Engineer: The starting design is an antibody Fv against a Burkholderiales peroxiredoxin. How does it sit?

Target: MVTATRLGKPYCVEIGNGRSVVRSDTHKDGQGGDAGMRPHELLESALAACVCMSIDLAARRAGVTLPACTADVAVDRLDHETGFDIALRFAAPLSHAQQTLVRDAVQASPVARTLGKPIRVRPATIVSG

Starting design: VH: QVQLQESGPGLVKPSETLSLTCTVSGFPVSEADWHWVRQAPGKGLEWLGVITKSGKTLYNTPFTSRLTISVDTSKNQFSLKLSSVTAADTAVYYCARQESTFLAHWGQGTLVTVSS VL: EIVLTQSPDFQSVTPKEKVTITCRASQSVGRRVHWYQQKPDQSPKLLIKHVLFPLSGIPSRFSGSGSGTDFTLTINSLEAEDAATYYCQQVYSDLLTFGQGTKLEIK

Computed backbone of the complex, before any changes:
Amino acid sequence: MVTATRLGKPYCVEIGNGRSVVRSDTHKDGQGGDAGMRPHELLESALAACVCMSIDLAARRAGVTLPACTADVAVDRLDHETGFDIALRFAAPLSHAQQTLVRDAVQASPVARTLGKPIRVRPATIVSG
Amino acid sequence: QVQLQESGPGLVKPSETLSLTCTVSGFPVSEADWHWVRQAPGKGLEWLGVITKSGKTLYNTPFTSRLTISVDTSKNQFSLKLSSVTAADTAVYYCARQESTFLAHWGQGTLVTVSS
Amino acid sequence: EIVLTQSPDFQSVTPKEKVTITCRASQSVGRRVHWYQQKPDQSPKLLIKHVLFPLSGIPSRFSGSGSGTDFTLTINSLEAEDAATYYCQQVYSDLLTFGQGTKLEIK
Repeated sequence: MVTATRLGKPYCVEIGNGRSVVRSDTHKDGQGGDAGMRPHELLESALAACVCMSIDLAARRAGVTLPACTADVAVDRLDHETGFDIALRFAAPLSHAQQTLVRDAVQASPVARTLGKPIRVRPATIVSG
Repeated sequence: QVQLQESGPGLVKPSETLSLTCTVSGFPVSEADWHWVRQAPGKGLEWLGVITKSGKTLYNTPFTSRLTISVDTSKNQFSLKLSSVTAADTAVYYCARQESTFLAHWGQGTLVTVSS
Repeated sequence: EIVLTQSPDFQSVTPKEKVTITCRASQSVGRRVHWYQQKPDQSPKLLIKHVLFPLSGIPSRFSGSGSGTDFTLTINSLEAEDAATYYCQQVYSDLLTFGQGTKLEIK
């Protein structure tokens, strides 16, 4: 569970889980700033991070050494779906076996699997303070 | 399958209003953001403006006083009007549909010549 | 206004050579850049979205890179059908802008 709290000027928020804190911000209607990632960039970040971790875990379990990996993720809000594009770059070429391991790890990524299911945003509960 | 087709007069006299219509098939005009882009002969692409699905318009700075973009939902069309034209407005005019943040679908373009 | 400056304006190239086209933004635009291809007498066609992601059906010889102010479109092993004008576009600002274009011709 995370908590987002508005900071001062529109639209910066501070987001925490009791241990770590990040900021999010955006520009809209002539207001806002660049004090943190945009909300959709946080969504991209969740997938990018999970993919990197899943690849590392899969390599460790298989006893395989991989070159350094960078993951780039972009979200596209299309007419009838939301798509996530993933590009992986490695410091050196991969063998066929290494490529298969990486593809399987991406497919098994918990965040990728979560995003691949129907998503329901339930109505918000409003509570009095 | 989304298809866009520009239509309108190919010749417009100086000081008059250039008027173009984009006919949309395969997608409701009320459900997307629609752009106009032009290209003078031998020149690059110039973004003119957009009308959003909420009906808001945004025009490129040089055109704010001369440009009107509007939607006709009953005909599934959107339109461009550019007033007080000169020879500098001679160009191929494209209509385009935005998907995500990019112009995914383009019409074939229509040449408009501004000449006496 | 965010100005995009492409380089070169024009290049005559031999088939199978590597071609590099650059796009420089007047301020940081992150990775909010797309590339379009326009063949003679045709409408522009989206080629690469978000700097890095070619559309489905785009040949693997096309790739993009960059972030911030400097972006590159690369064509590894140019083919004759790649003769076209290429445009970068920024979508960081609500006022969209295109680069001036880079025309590639086959020698």

Analyst: Every structure and binding outcome here is computed, not measured. H: and L: mark the binder's heavy and light chains, each numbered sequentially; unprefixed residues are the target's.

The Fv covers acidic strands and an adjoining loop. L:Arg31 forms a salt bridge with Asp72, L:Lys49 with Asp76 and Asp85, and H:Arg97 with Asp79 in the loop. L:Phe53 lies against strand residues Ala74, Asp85, Ile86 and Ala87.

Engineer: H:Glu99, in CDR-H3, rests against Leu78, near the like charge of Asp79. Does H:Glu99→Arg bring stronger binding?

Analyst: No, predicted binding weakens, so the start remains the parent sequence. Arginine only grazes Leu78 and does not pair with Asp79. H:Lys56 gains a salt bridge to Asp29, but L:His50 loses its hydrogen bond to Asp76. The lost packing may outweigh any relief of repulsion.

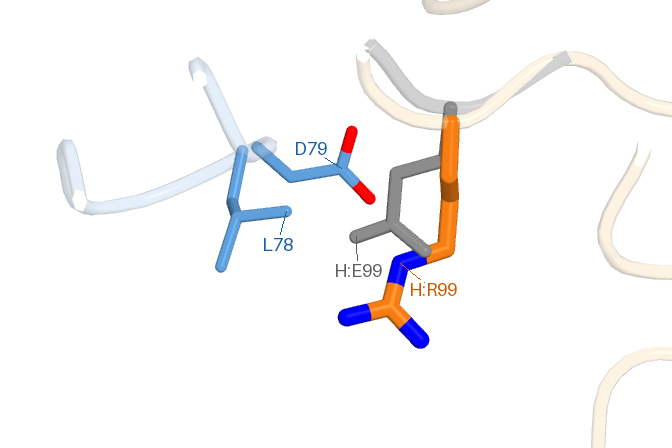
H:Glu99→Arg beside Leu78 and Asp79, with the old side chain gray, the new one orange and target residues blue. Throughout, dashed lines are the polar contacts of just the one model drawn; the discussion ignores those that don't recur across predictions.

Engineer: H:Ser54 has no stable contact, H:Phe102 leans on Asp76, and L:Arg31 pairs with Asp72. Is H:Ser54→Asp/H:Phe102→Tyr/L:Arg31→Lys expected to enhance or reduce affinity?

Analyst: It is expected to enhance it, and becomes the parent sequence. Tyrosine keeps the packing and adds a hydrogen bond to Asp76, while L:His50 loses its own. Lysine retains the Asp72 bridge. The new hydroxyl plausibly helps, though its effect is not isolated.

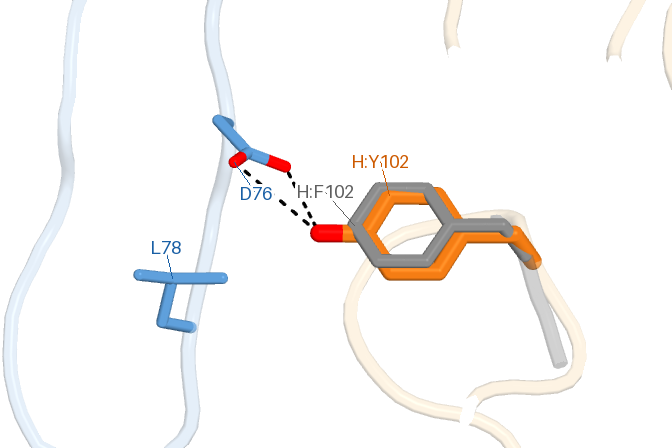
H:Phe102→Tyr with Asp76 and Leu78.

Engineer: H:Glu99 now touches Leu78 and Asp79, L:Arg32 meets Arg38 and bridges to helix residue Glu41, and L:Phe53 covers the strands. Would you estimate that H:Glu99→Arg/L:Arg32→His/L:Phe53→Asn strengthens, weakens or preserves binding?

Analyst: Weakens it greatly, by this estimate. Arginine pairs with Asp79 and histidine hydrogen-bonds to Glu41, but asparagine keeps only the Asp85 contact. Losing the ring's broad nonpolar packing is a likely cost.

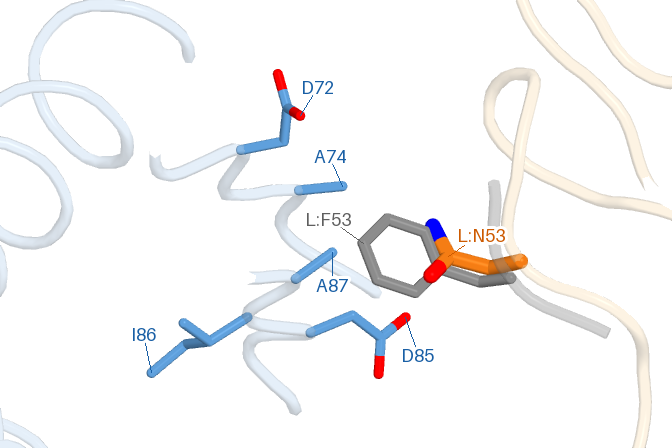
L:Phe53→Asn with Ala74, Asp85, Ile86 and Ala87.

Engineer: H:Glu99→Arg/H:Thr101→Ser/L:Arg32→Lys revisits those loop and Glu41 contacts, plus a threonine with no steady partner. Does it weaken the interaction?

Analyst: No, the modelled interaction is essentially unaffected, and the parent sequence stays. Arginine lies against Leu78 and lysine bridges to Glu41, while H:Ser100 loses its hydrogen bonds to Asp76 and Arg77. Less repulsion from Arg38 may offset that loss.

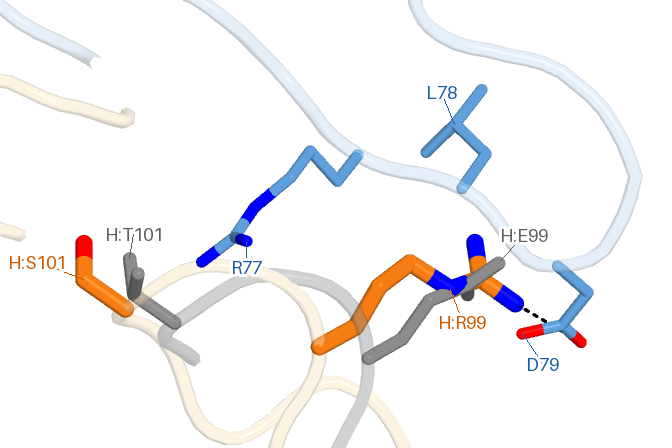
H:Glu99→Arg/H:Thr101→Ser with Arg77, Leu78 and Asp79.

Engineer: H:Tyr102 bonds to Asp76, L:Lys31 pairs with Asp72, and L:His50 sits on Ala74. Does H:Tyr102→His/L:Lys31→Tyr/L:His50→Met bind more strongly than the parent sequence?

Analyst: No, predicted binding weakens sharply. Each replacement merely brushes its partner, and L:Arg32 loses its Glu41 bridge. The cost probably reflects several contacts loosening together.

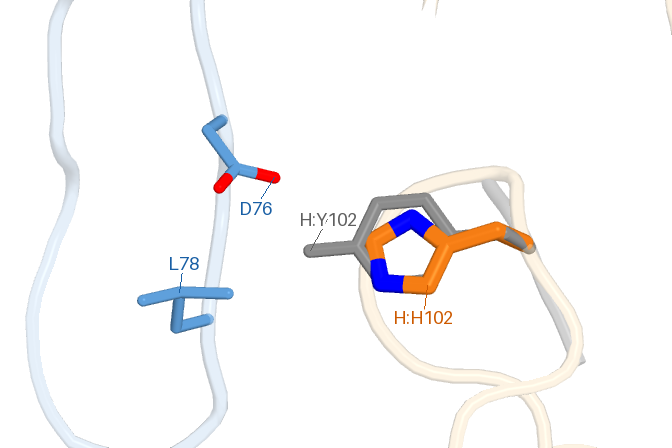
H:Tyr102→His with Asp76 and Leu78.

Engineer: H:Lys56 skims Asp29, while H:Glu99 and L:Arg32 still meet the loop and Glu41. Should H:Lys56→Ile/H:Glu99→Arg/L:Arg32→Lys enhance or reduce affinity?

Analyst: Neither is expected, so it is not kept. Isoleucine also skims Asp29, arginine rests on Leu78, and lysine holds Glu41. Hydrogen bonds from H:Ser100 to Asp76 and from L:Tyr92 to Asp34 and Arg38 disappear. Again, lysine may compensate by avoiding Arg38.

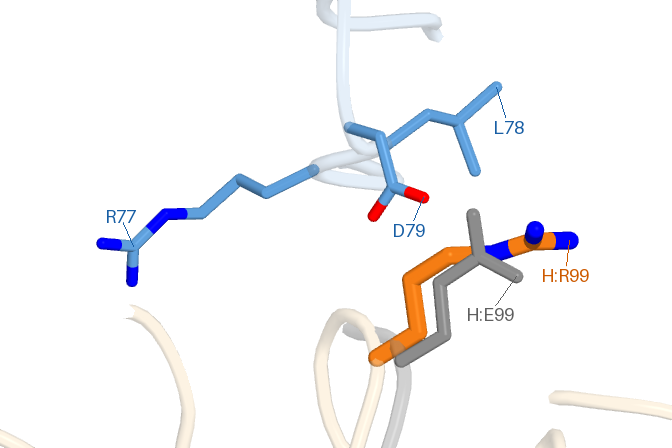
H:Glu99→Arg with Arg77, Leu78 and Asp79.

Engineer: Framework residue L:Lys49 bridges Asp76 and Asp85. What is your estimate for L:Lys49→Asn?

Analyst: Binding is predicted to weaken greatly. Asparagine scarcely reaches Asp85, and both bridges vanish. This lone substitution suggests that the acidic pair needs a long, positive side chain.

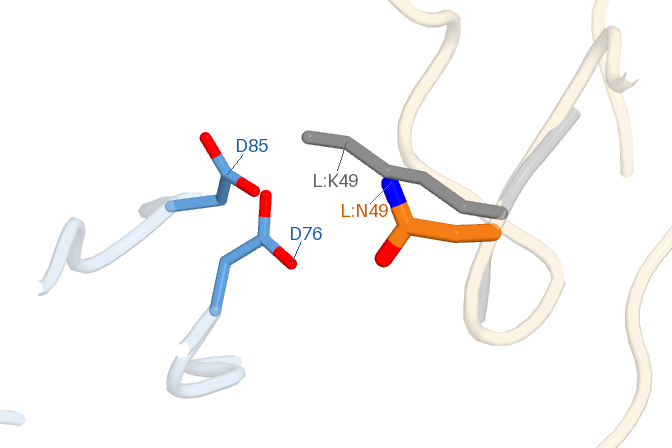
L:Lys49→Asn with Asp76 and Asp85.

Engineer: L:Gly30 and L:Asp94 lack stable contacts, and L:Arg32 pairs with Glu41 while pressing against Arg38. Does L:Gly30→Phe/L:Arg32→Lys/L:Asp94→Ser weaken the interaction?

Analyst: No, the modelled interaction tightens, making this the parent sequence. Lysine keeps Glu41 without crowding Arg38. Phenylalanine and serine find no lasting partner, and L:Tyr92 loses hydrogen bonds. Reduced repulsion, including one less negative charge facing an acidic target, may help, but no single substitution can be credited.

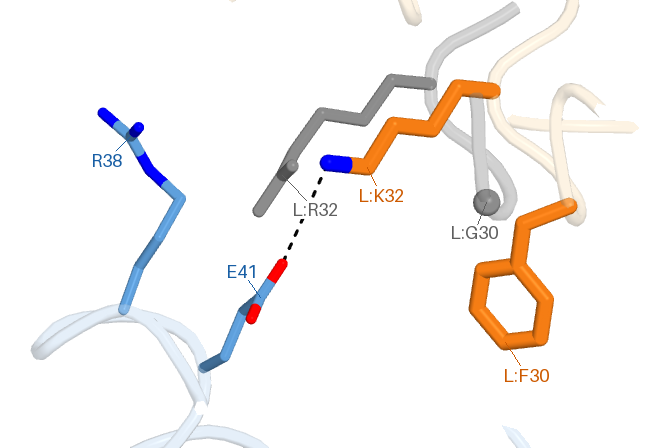
L:Gly30→Phe/L:Arg32→Lys with Arg38 and Glu41.

Engineer: H:Gln98, in CDR-H3, has no steady target contact. Does H:Gln98→Arg bring stronger binding?

Analyst: Yes, stronger binding is predicted, and the substitution carries forward. Arginine has no steady contact either, though neighbouring H:Glu99 gains packing against Asp79. Direct contacts explain little here; long-range attraction or a shift in the CDR is possible.

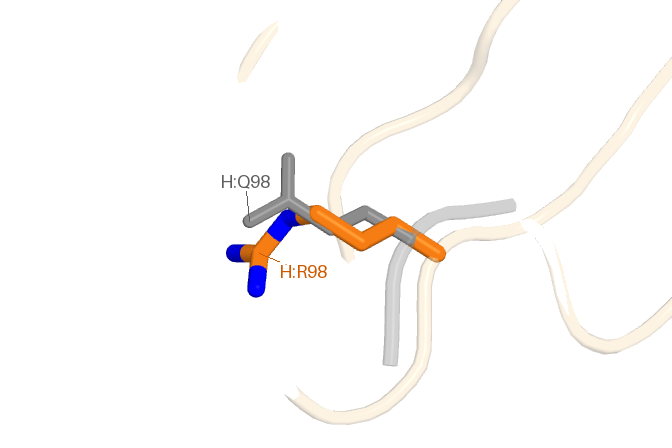
H:Gln98→Arg, with no target residue near enough to draw.

Engineer: H:Arg97 pairs with Asp79, L:Lys32 now just grazes Glu41, and L:Phe53 covers the strands. Is H:Arg97→Leu/L:Lys32→Glu/L:Phe53→Asn expected to enhance or reduce affinity?

Analyst: It is expected to reduce it severely. No reliable pose emerges, so the new contacts are unknown. Removing a salt bridge and aromatic packing while adding negative charge probably costs too much.

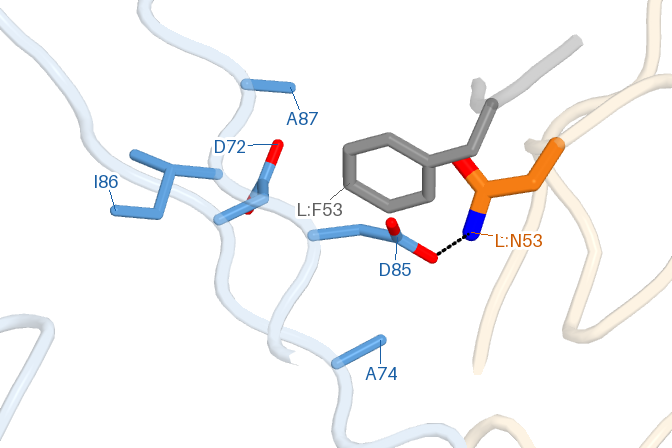
L:Phe53→Asn with Asp72, Ala74, Asp85, Ile86 and Ala87.

Engineer: H:Phe27 touches Asp79, H:Ser100 bonds to Asp76 and the Arg77 backbone, and H:Tyr102 also bonds to Asp76. Does H:Phe27→Ala/H:Ser100→Leu/H:Tyr102→Trp strengthen, weaken or preserve binding?

Analyst: Weakens it greatly, by this estimate, and the binder's placement becomes uncertain. Bulkier side chains without hydroxyls may fit poorly around Asp76, while alanine offers Asp79 little surface.

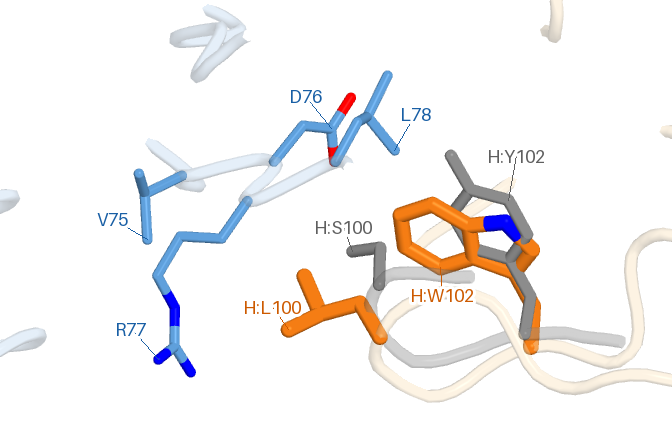
H:Ser100→Leu/H:Tyr102→Trp with Val75, Asp76, Arg77 and Leu78.

Engineer: H:Arg97→Tyr/H:Ser100→Lys/H:Tyr102→Asp changes the Asp79 bridge and those same Asp76 partners. Does it weaken the interaction?

Analyst: Yes, the predicted interaction is far weaker. Tyrosine hydrogen-bonds to Asp79, but lysine lands near Arg38 and aspartate near Asp76. Although H:Arg98 gains a bridge to Asp76, L:Lys49 loses its bridge to Asp85. The like-charge pairings probably contribute.

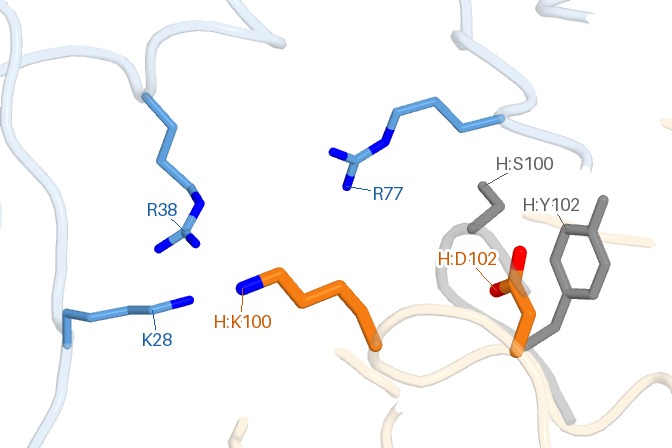
H:Ser100→Lys/H:Tyr102→Asp with Lys28, Arg38 and Arg77, the old binder laid onto the new pose.

Engineer: H:Arg97→Asn alters only the residue bridging to Asp79. Does it bring stronger binding?

Analyst: No, computed binding weakens. The short, neutral asparagine hardly reaches Asp79, suggesting that the salt bridge matters in itself.

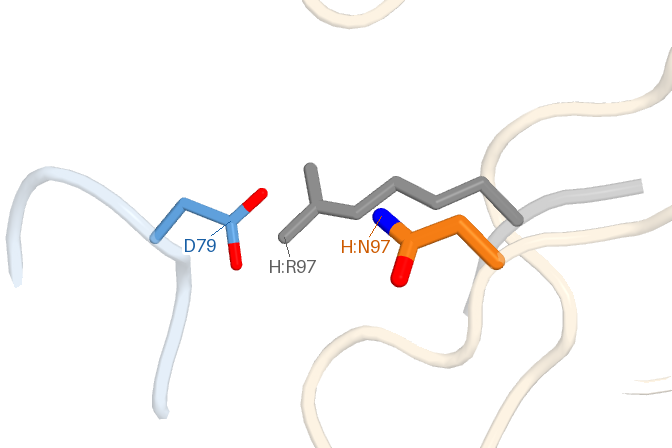
H:Arg97→Asn with Asp79.

Engineer: H:Glu99 lies along the loop and bonds to Asp79's backbone, L:Lys49 bridges Asp76 and Asp85, and L:Leu52 touches Asp72. Should H:Glu99→Asp/L:Lys49→Glu/L:Leu52→His enhance or reduce affinity?

Analyst: A large reduction is expected, with no dependable pose to inspect. Reversing the charge beside two aspartates is the likeliest cause, given the result for L:Lys49→Asn, though the other substitutions may add to it.

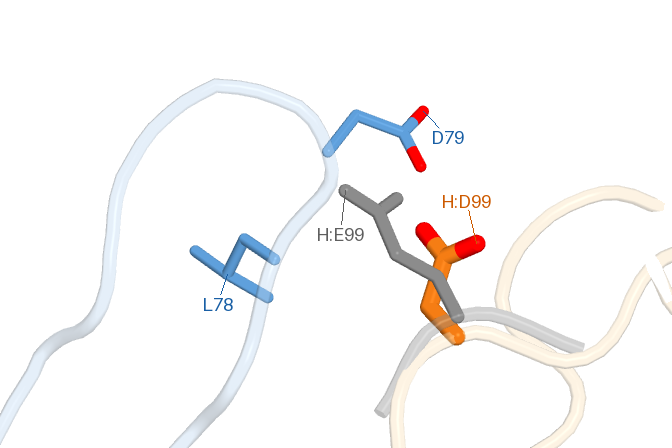
H:Glu99→Asp with Leu78 and Asp79, the variant laid onto the earlier design's pose.

Engineer: H:Lys56, in CDR-H2, now forms a salt bridge with Asp29. Does H:Lys56→Thr strengthen, weaken or preserve binding?

Analyst: Preserves it, by this estimate, and the parent sequence stays. Threonine makes only glancing contact with Asp29, so that bridge appears dispensable.

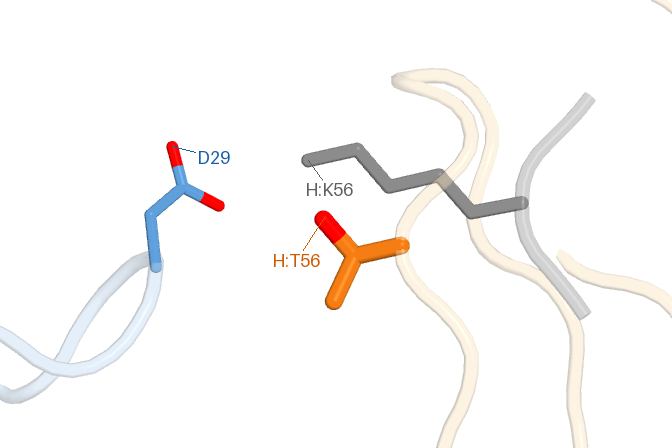
H:Lys56→Thr with Asp29.

Engineer: L:Lys31, in CDR-L1, pairs with Asp72 but sits near Arg89. Does L:Lys31→Asp weaken the interaction?

Analyst: Yes, the modelled interaction weakens. Aspartate loses Asp72 without engaging Arg89. Attraction to Asp72 apparently matters more than repulsion from Arg89.

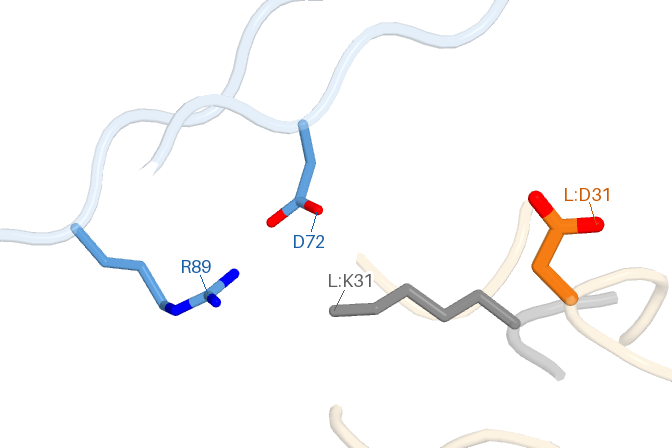
L:Lys31→Asp with Asp72 and Arg89.

Engineer: Which design comes out best overall?

Analyst: The one carrying H:Ser54→Asp/H:Gln98→Arg/H:Phe102→Tyr and L:Gly30→Phe/L:Arg31→Lys/L:Arg32→Lys/L:Asp94→Ser. It is predicted to bind far better than the start, with a confidently modelled interface.

Final design: VH: QVQLQESGPGLVKPSETLSLTCTVSGFPVSEADWHWVRQAPGKGLEWLGVITKDGKTLYNTPFTSRLTISVDTSKNQFSLKLSSVTAADTAVYYCARRESTYLAHWGQGTLVTVSS VL: EIVLTQSPDFQSVTPKEKVTITCRASQSVFKKVHWYQQKPDQSPKLLIKHVLFPLSGIPSRFSGSGSGTDFTLTINSLEAEDAATYYCQQVYSSLLTFGQGTKLEIK

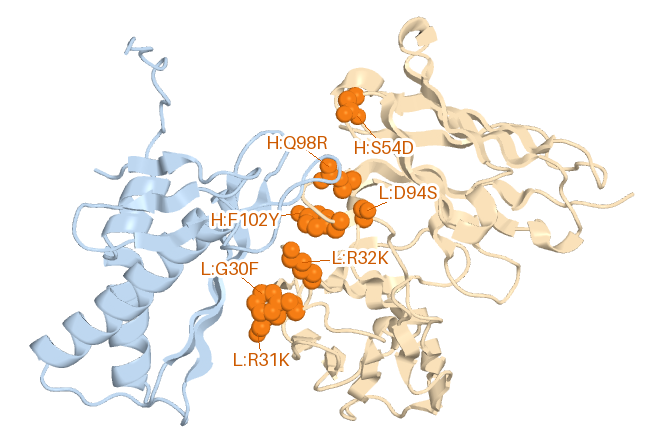
The final complex, target pale blue and binder pale orange, with side chains that differ from the start as orange spheres.

Engineer: What does this target want from a binder?

Analyst: The predictions favor long, positive side chains placed against its aspartates: L:Lys49 at Asp76 and Asp85 above all, then H:Arg97 at Asp79 and L:Lys31 at Asp72. Single substitutions support each, and also favor H:Arg98 despite its lack of direct contact.

Combined variants suggest, less firmly, an aromatic ring at L:Phe53, hydroxyls at H:Ser100 and H:Tyr102 for Asp76, and lysine at L:32.

Positive charge is not favored everywhere: H:Lys56 is replaceable, and no variant with arginine replacing H:Glu99 improves predicted binding. The predictions argue against shortening the key basic residues, putting acids opposite Asp72 or Asp76, crowding Asp76 with bulk, and giving up the aromatic cover over the strands.